Designing a minibinder against Hfq

The starting design was a 94-residue minibinder modelled against the RNA-binding protein Hfq from Acidobacteriota. It met the target with two helices and the loop between them. The effects described here, like the structures, come from prediction and may differ from what real proteins would do.

Target: MNKPSSGTINIQDPFFYQLRKESKTVHLYLLSGKRLTGVIRRFDRFSVILENHGQEQLVYKHAVASIAPVSAFPDKTQPDEPEI

Starting design: SSEEDKELVLLALENFTENVLRIAALEKYGGIKATKKAKKMMKRQKRIWVKQMKENGVTKEEIREVKEEMKKKYPHAKKEIDKLFDEIEKAFAN

Predicted complex (target, then binder):
């Protein structure tokens, strides 16, 4: 008879859990073709909170085409889209 | 650690597979199309993760294990998963 662990609500995506745990800076490539950069601070089943320069933004997972850690392959030829 | 890096790369393969399946469903049923730029980015990401799998000592058997896990999780998408993993396995062999 197994009970769910207390304090564990939305650990259903080990990839995002690991990225948050390691505080890796990532690029998020959106379906629109835009690129976002930041550290994953929180996530749930549907969304991710990405922090860049002390600013948090909500990104819906369904808008994300792919995710890559910046340290693996620096992408110097394509700067981020500016935030407002 | 190298074992944590290998685990991250295998999780990235799972996440990439899920994104491909979700985008295909959105295009087929949802009236949304990924831009040409987004599709180009996804092709580049596939190559990056294949390279990372090689560098972190992922084996062909481990890639096949992820494929079978994805087919169990998404039984309605077995054909799409087979097609994607045929491409990944071909690129991995190069």
């Amino acid at each position: 008879m197994n009970k769910p662990s207390s304090g564990t609500i939305n650990i259903q995506d080990p990839f995002f859990y690991q990225l948050r745990k390691e505080s890796k800076t990532v690029h998020l490539y959106l379906l629109s073709g835009k690129r976002l950069t930041g550290v994953i601070r929180r996530f749930d089943r549907f969304s991710v909170i990405l922090e860049n320069h002390g600013q948090e933004q909500l990104v819906y997972k369904h808008a994300v085409a792919s995710i890559a850690p910046v340290s693996a392959f620096p992408d110097k030829t394509q700067p981020d889209e500016p935030e407002i | 650690s190298s074992e944590e890096d290998k685990e991250l790369v295998l999780l990235a393969l799972e996440n990439f597979t899920e994104n491909v399946l979700r985008i295909a469903a959105l295009e087929k049923y949802g009236g949304i199309k990924a831009t040409k730029k987004a599709k180009k980015m996804m092709k580049r990401q596939k190559r990056i993760w294949v390279k990372q799998m090689k560098e972190n000592g992922v084996t062909k058997e481990e890639i096949r294990e992820v494929k079978e896990e994805m087919k169990k999780k998404y039984p309605h998408a077995k054909k799409e998963i087979d097609k994607l993993f045929d491409e990944i396995e071909k690129a991995f062999a190069n």

On the binder's first helix, L8, L11, A12 and N15 gathered around target F15, while N19 and R22 hydrogen-bonded to the target backbone at H62, V64 and A65. Binder T35, in the loop, bonded to the backbone of target L31 and S32. The second helix lay across target Y29, A68 and F73.

The first step changed Q to L at position 45 and N to L at position 56, and predicted binding was stronger. Binder Q45 had rested against target Y29 and S66. Leucine kept only Y29, but a nonpolar side chain may suit that aromatic surface better than an amide. Position 56 made no lasting contact before or after, although its contribution could not be separated. Both mutations were carried forward.

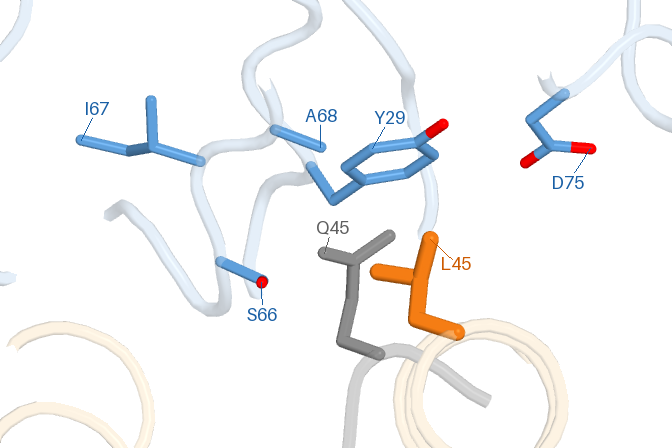
Q to L at position 45 near target Y29 and S66, with the old side chain gray, the new one orange and target residues blue. These views use one predicted model apiece and draw its polar contacts as dashes; the text counts only contacts that most of the models share.

Changing R to F at position 22 and R to H at position 44 gave a much poorer predicted binder, with no reliable placement on the target. Binder R22 had bonded to the backbone of target H62 and V64, which a phenyl ring cannot do. Binder R44 had formed a salt bridge with target D75, which the shorter, mostly neutral histidine would be unlikely to keep.

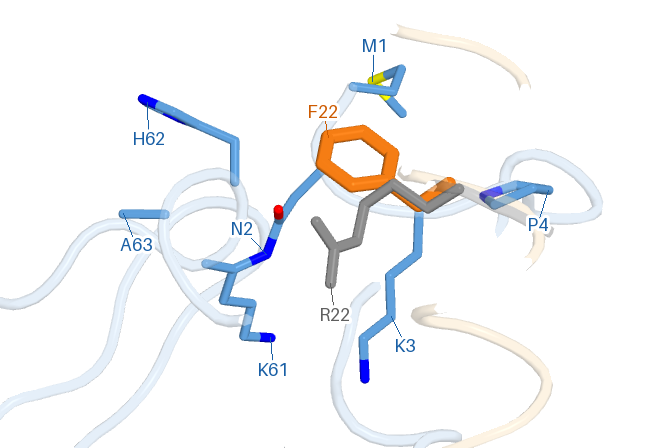
R to F at position 22, with target K61, H62 and A63.

The next step, I to N at position 48 and W to V at position 49, was strongly disfavored by the calculation, and the model could not settle on a complex. Both original residues, on the second helix, had touched target F73. Making one polar and the other much smaller probably removed nonpolar cover from that ring.

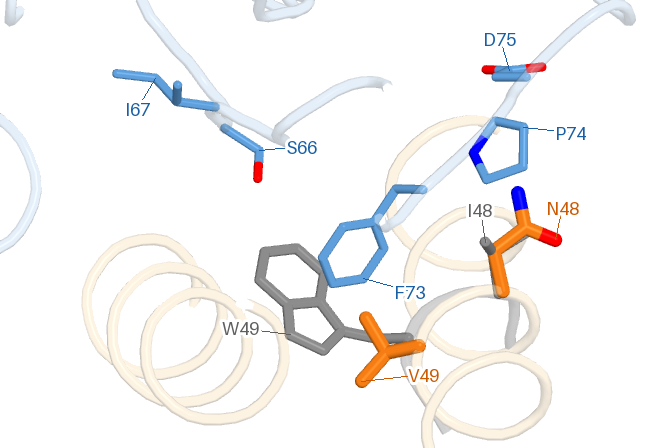
I to N at position 48 and W to V at position 49, with target F73, P74 and D75.

Mutating E to I at position 4 and Q to I at position 52 was expected to reduce affinity greatly, and left the binding mode uncertain. Binder E4 had sat near the similarly negative target E22, and binder Q52 against target A72. Isoleucine would remove that repulsion and might seem to suit an alanine neighbor, so the earlier contacts did not explain the outcome.

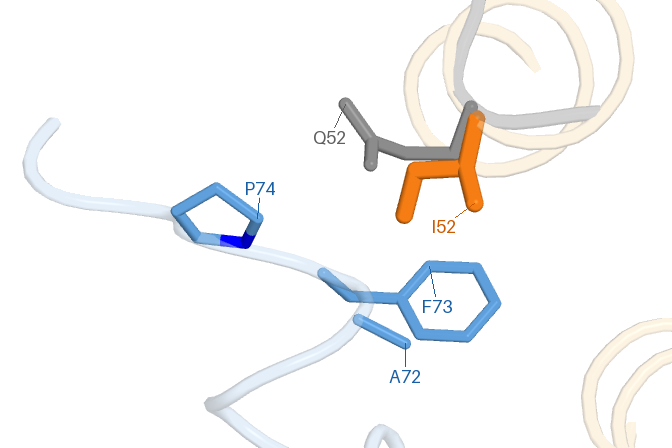
Q to I at position 52, laid onto the earlier design's pose, with target A72, F73 and P74.

With A to L at position 12 and L to F at position 45, predicted binding was far weaker and no dependable pose emerged. Binder A12 had fitted against target F15 and F73, and binder L45 against target Y29. Both mutations added bulk where the chains already met, so crowding was a plausible cause.

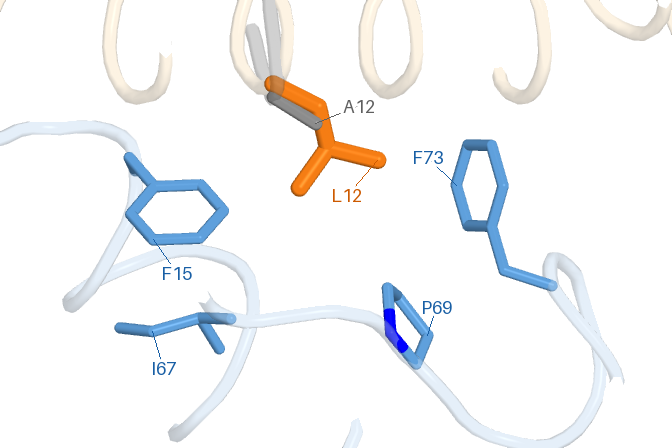
A to L at position 12, with target F15, P69 and F73.

Replacing L with N at position 11 and T with Y at position 35 was predicted to be very harmful, again without a trustworthy complex. Binder L11 had covered target P14 and F15, a nonpolar patch ill suited to asparagine. Binder T35 had nestled against the backbone of target L31 and S32, where a tyrosine ring may not fit.

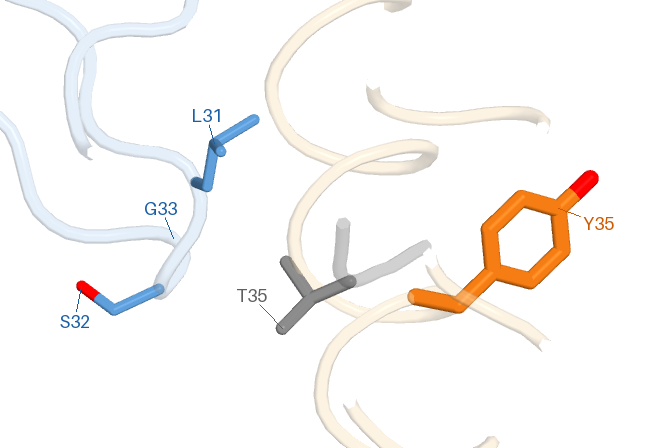
T to Y at position 35, with target L31, S32 and G33.

Changing E to S at position 4 and E to K at position 7 was expected to enhance affinity. Where binder E4 had faced target E22 with the same charge, serine made a hydrogen bond to it. Binder E7 had made no regular contact, and lysine only grazed target Q18. Removing negative charge near an acidic target residue was a likely benefit, though neither mutation was tested alone. Both joined the best design so far.

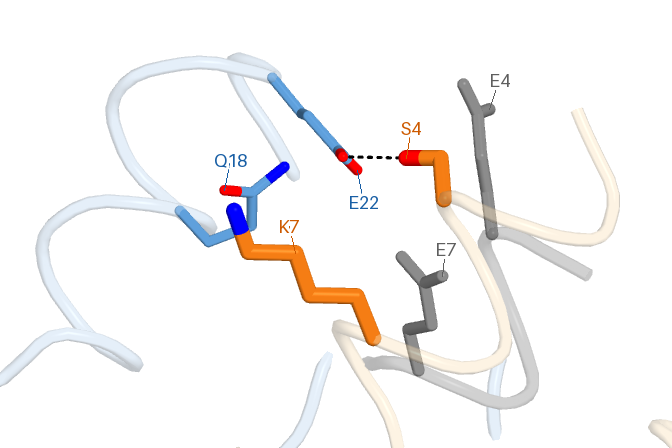
E to S at position 4 and E to K at position 7, with target Q18 and E22.

The step from E to Q at position 18 and N to S at position 19 produced a much poorer predicted binder. Locally it looked attractive: glutamine ended the repulsion between binder E18 and target D13, and serine added a hydrogen bond to the backbone of target A65, which binder N19 had merely touched in the best design so far. However, binder R22 and T35 lost bonds to target H62 and G33, respectively, so local gains may have been offset elsewhere.

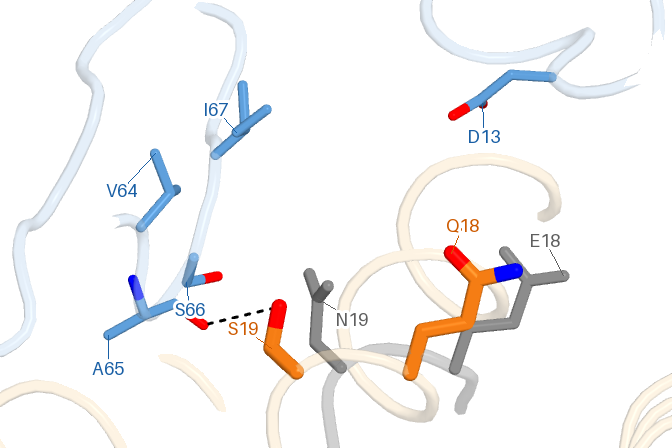
E to Q at position 18 and N to S at position 19, with target D13 and A65.

The calculation strongly disfavored R to I at position 22 together with I to R at position 48. The new arginine stayed on target F73, formed a salt bridge with target D75 and bonded to the backbone of target P74. But isoleucine could not replace the bonds from binder R22 to target H62 and V64. The binder also moved, and its T35 lost bonds to target L31 and S32. The new salt bridge apparently could not make up for these losses.

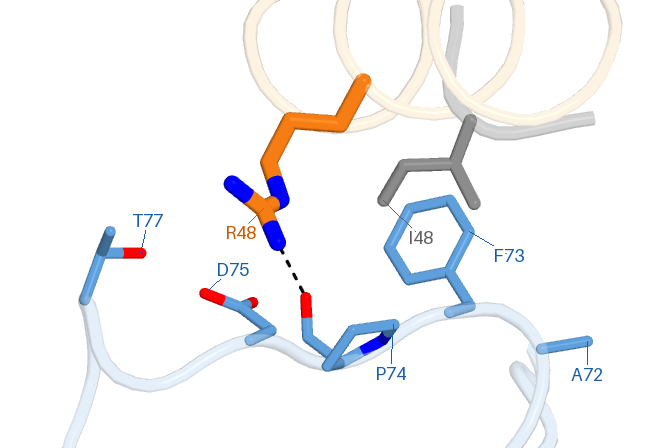
I to R at position 48, with target F73, P74 and D75.

Predicted binding was also far weaker after L to F at position 11 and A to V at position 12. Phenylalanine kept target P14 and F15 but lost Q18, while valine reached beyond target F15 to P69 and F73. The binder settled differently, and its loop lost hydrogen bonds to target L31. Extra bulk near target F15 may have levered the rest of the interface out of place.

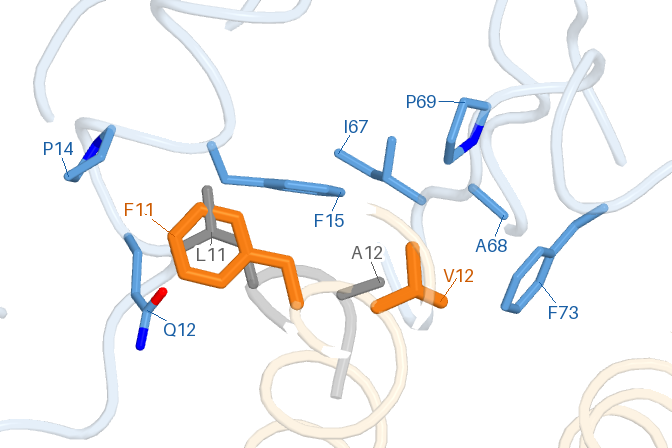
L to F at position 11 and A to V at position 12, with target P14, F15, P69 and F73.

Changing L to I at position 11 and A to S at position 34 was expected to reduce affinity sharply, and the binder could not be placed with confidence. Binder L11 had touched target P14, F15 and Q18, while A34 in the loop only brushed target L31. Isoleucine branches closer to the backbone than leucine. All the replacements at position 11 accompanied large losses, suggesting that leucine's shape mattered, though each came with another mutation.

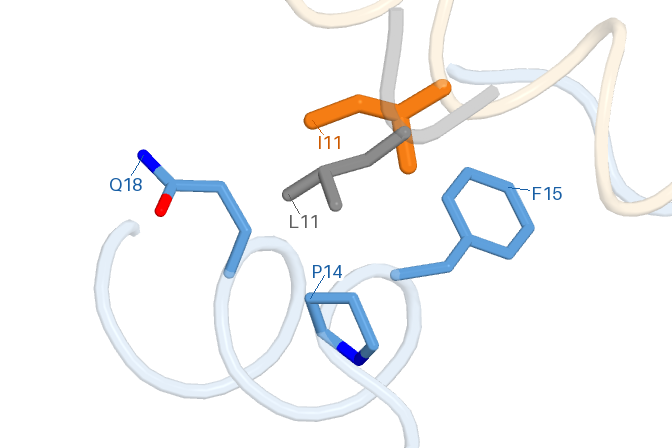
L to I at position 11, with target P14, F15 and Q18.

Mutating K to L at position 7 and K to S at position 37 made predicted binding weaker. Position 7 remained in marginal contact with target Q18. Binder K37 had lain against target G33, which the shorter serine scarcely reached. That loss of reach, or the removal of positive charge at position 7, may have been responsible.

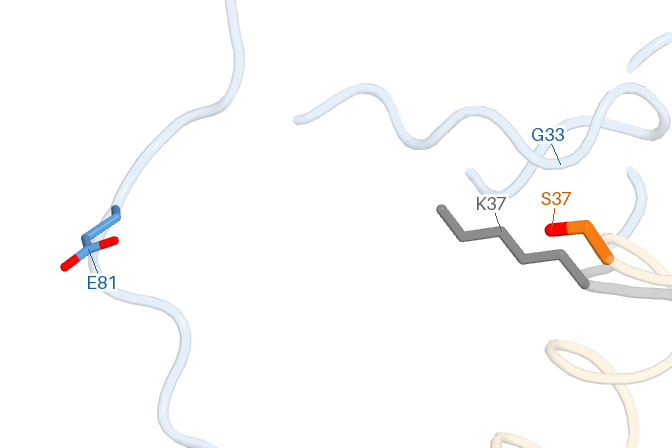
K to S at position 37, with target G33 and E81.

The combination of F to H at position 16 and T to S at position 35 gave a much better predicted binder. Serine preserved threonine's hydrogen bonds to the backbone of target L31, S32 and G33, while neither residue at position 16 made a lasting target contact. Binder R22 even lost its bond to target H62, so the contacts did not explain the gain. Dropping a methyl group may have eased the loop's fit, or histidine may have acted through the binder's fold. Both mutations were kept.

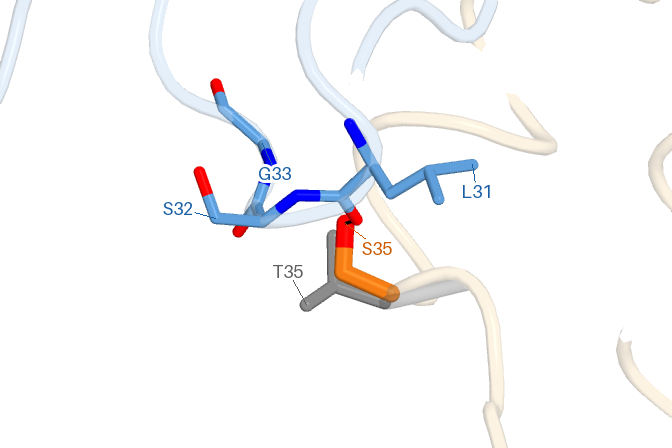
T to S at position 35, with target L31, S32 and G33.

A step with E to I at position 14 and E to Y at position 18, both on the first helix, was predicted to be harmful. Position 14 traded a faint contact with target P14 for one with target I11. Tyrosine removed the repulsion from target D13 and leaned on target Q12. The binder moved, however, and its I48 and W49 lost target A72 and F15, respectively, which may have outweighed the new contacts.

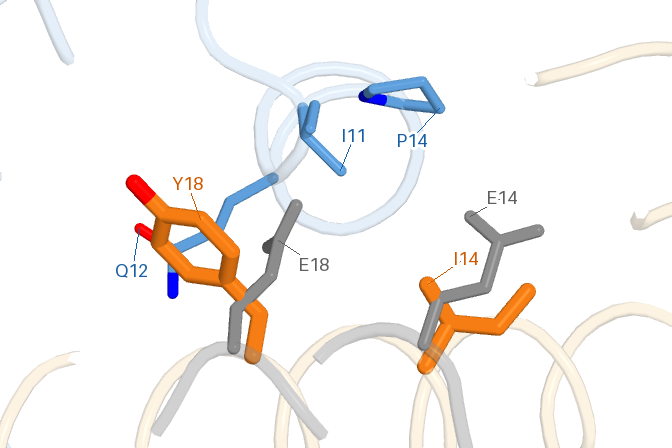
E to I at position 14 and E to Y at position 18, with target I11, Q12 and P14.

Changing K to G at position 37 and L to Y at position 45 led to far weaker predicted binding. Glycine gave up a light contact with target G33 and may have loosened the second helix. Tyrosine kept target A68 and F73 and gained S66 and I67, but lost Y29. Binder M41 and R44 also came away from target F73. As with the earlier phenylalanine, a ring at position 45 may have been too large.

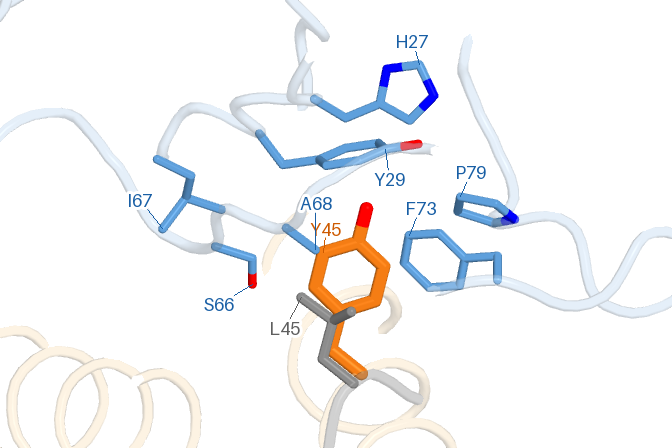
L to Y at position 45, with target Y29, S66, I67, A68 and F73.

Pairing E to Y at position 18 with K to Q at position 37 was predicted to be harmless but no real help, so the best design so far was retained. Tyrosine escaped the repulsion from target D13 without finding a regular partner, and glutamine skimmed target S32 and G33 where lysine had skimmed G33. This hinted that tyrosine at position 18 was tolerable, and that the earlier loss involving it owed more to the mutation at position 14.

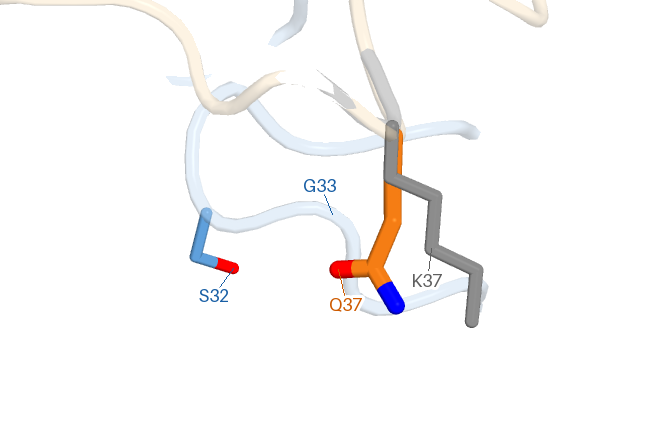
K to Q at position 37, with the old binder laid onto the new pose, beside target S32 and G33.

Mutating A to R at position 12 and Q to F at position 52 was strongly disfavored by the calculation, which found no convincing complex. Binder A12 had sat against target F15, and binder Q52 had just reached target A72. Arginine, like leucine and valine before it, probably needed more room than position 12 offered, though phenylalanine could also have contributed.

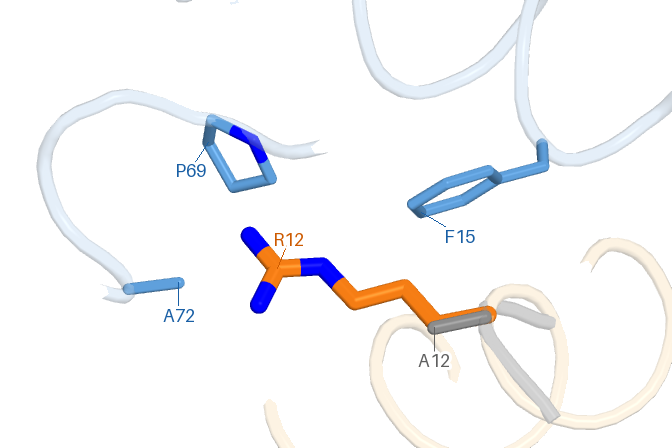
A to R at position 12, laid onto the earlier design's pose, with target F15, P69 and A72.

The best design overall carried S4, K7, H16, S35, L45 and L56. It was a much better predicted binder than the starting design, and its interface was modelled with confidence.

Final design: SSESDKKLVLLALENHTENVLRIAALEKYGGIKASKKAKKMMKRLKRIWVKQMKELGVTKEEIREVKEEMKKKYPHAKKEIDKLFDEIEKAFAN

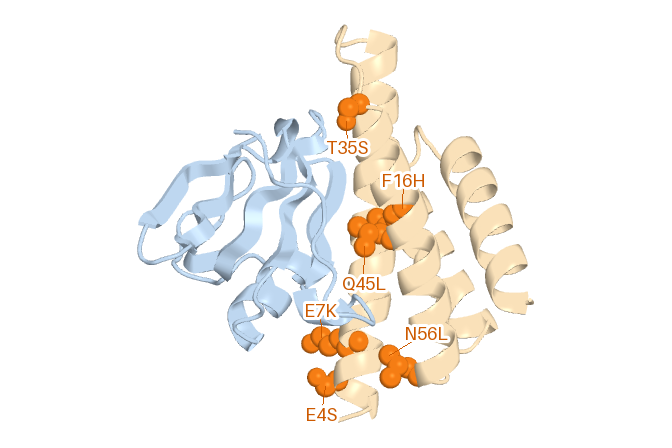
The whole final complex, with the target pale blue, the binder pale orange and side chains that differ from the start as orange spheres.

Because mutations always came in pairs, the lessons for single positions were inferences. The predictions favored a closely fitted nonpolar surface around target F15, with leucine at binder positions 8 and 11 and a small alanine at 12. Across target Y29, A68, A72 and F73, they favored binder M41, L45, I48 and W49. Exposed target backbone was best met by polar side chains: binder N19 at target A65, binder R22 at target V64, and a small hydroxyl residue, preferably serine, at position 35 beside target L31 to G33. A small polar residue at position 4 suited target E22.

The calculations disfavored designs that enlarged position 12, placed rings at 35 or 45, made 48 polar, shrank 49, replaced L11 or R22, or put large nonpolar residues at 52. On this target, added contacts or a relieved charge clash did not ensure stronger predicted binding, especially when the loop's hydrogen bonds were lost in exchange.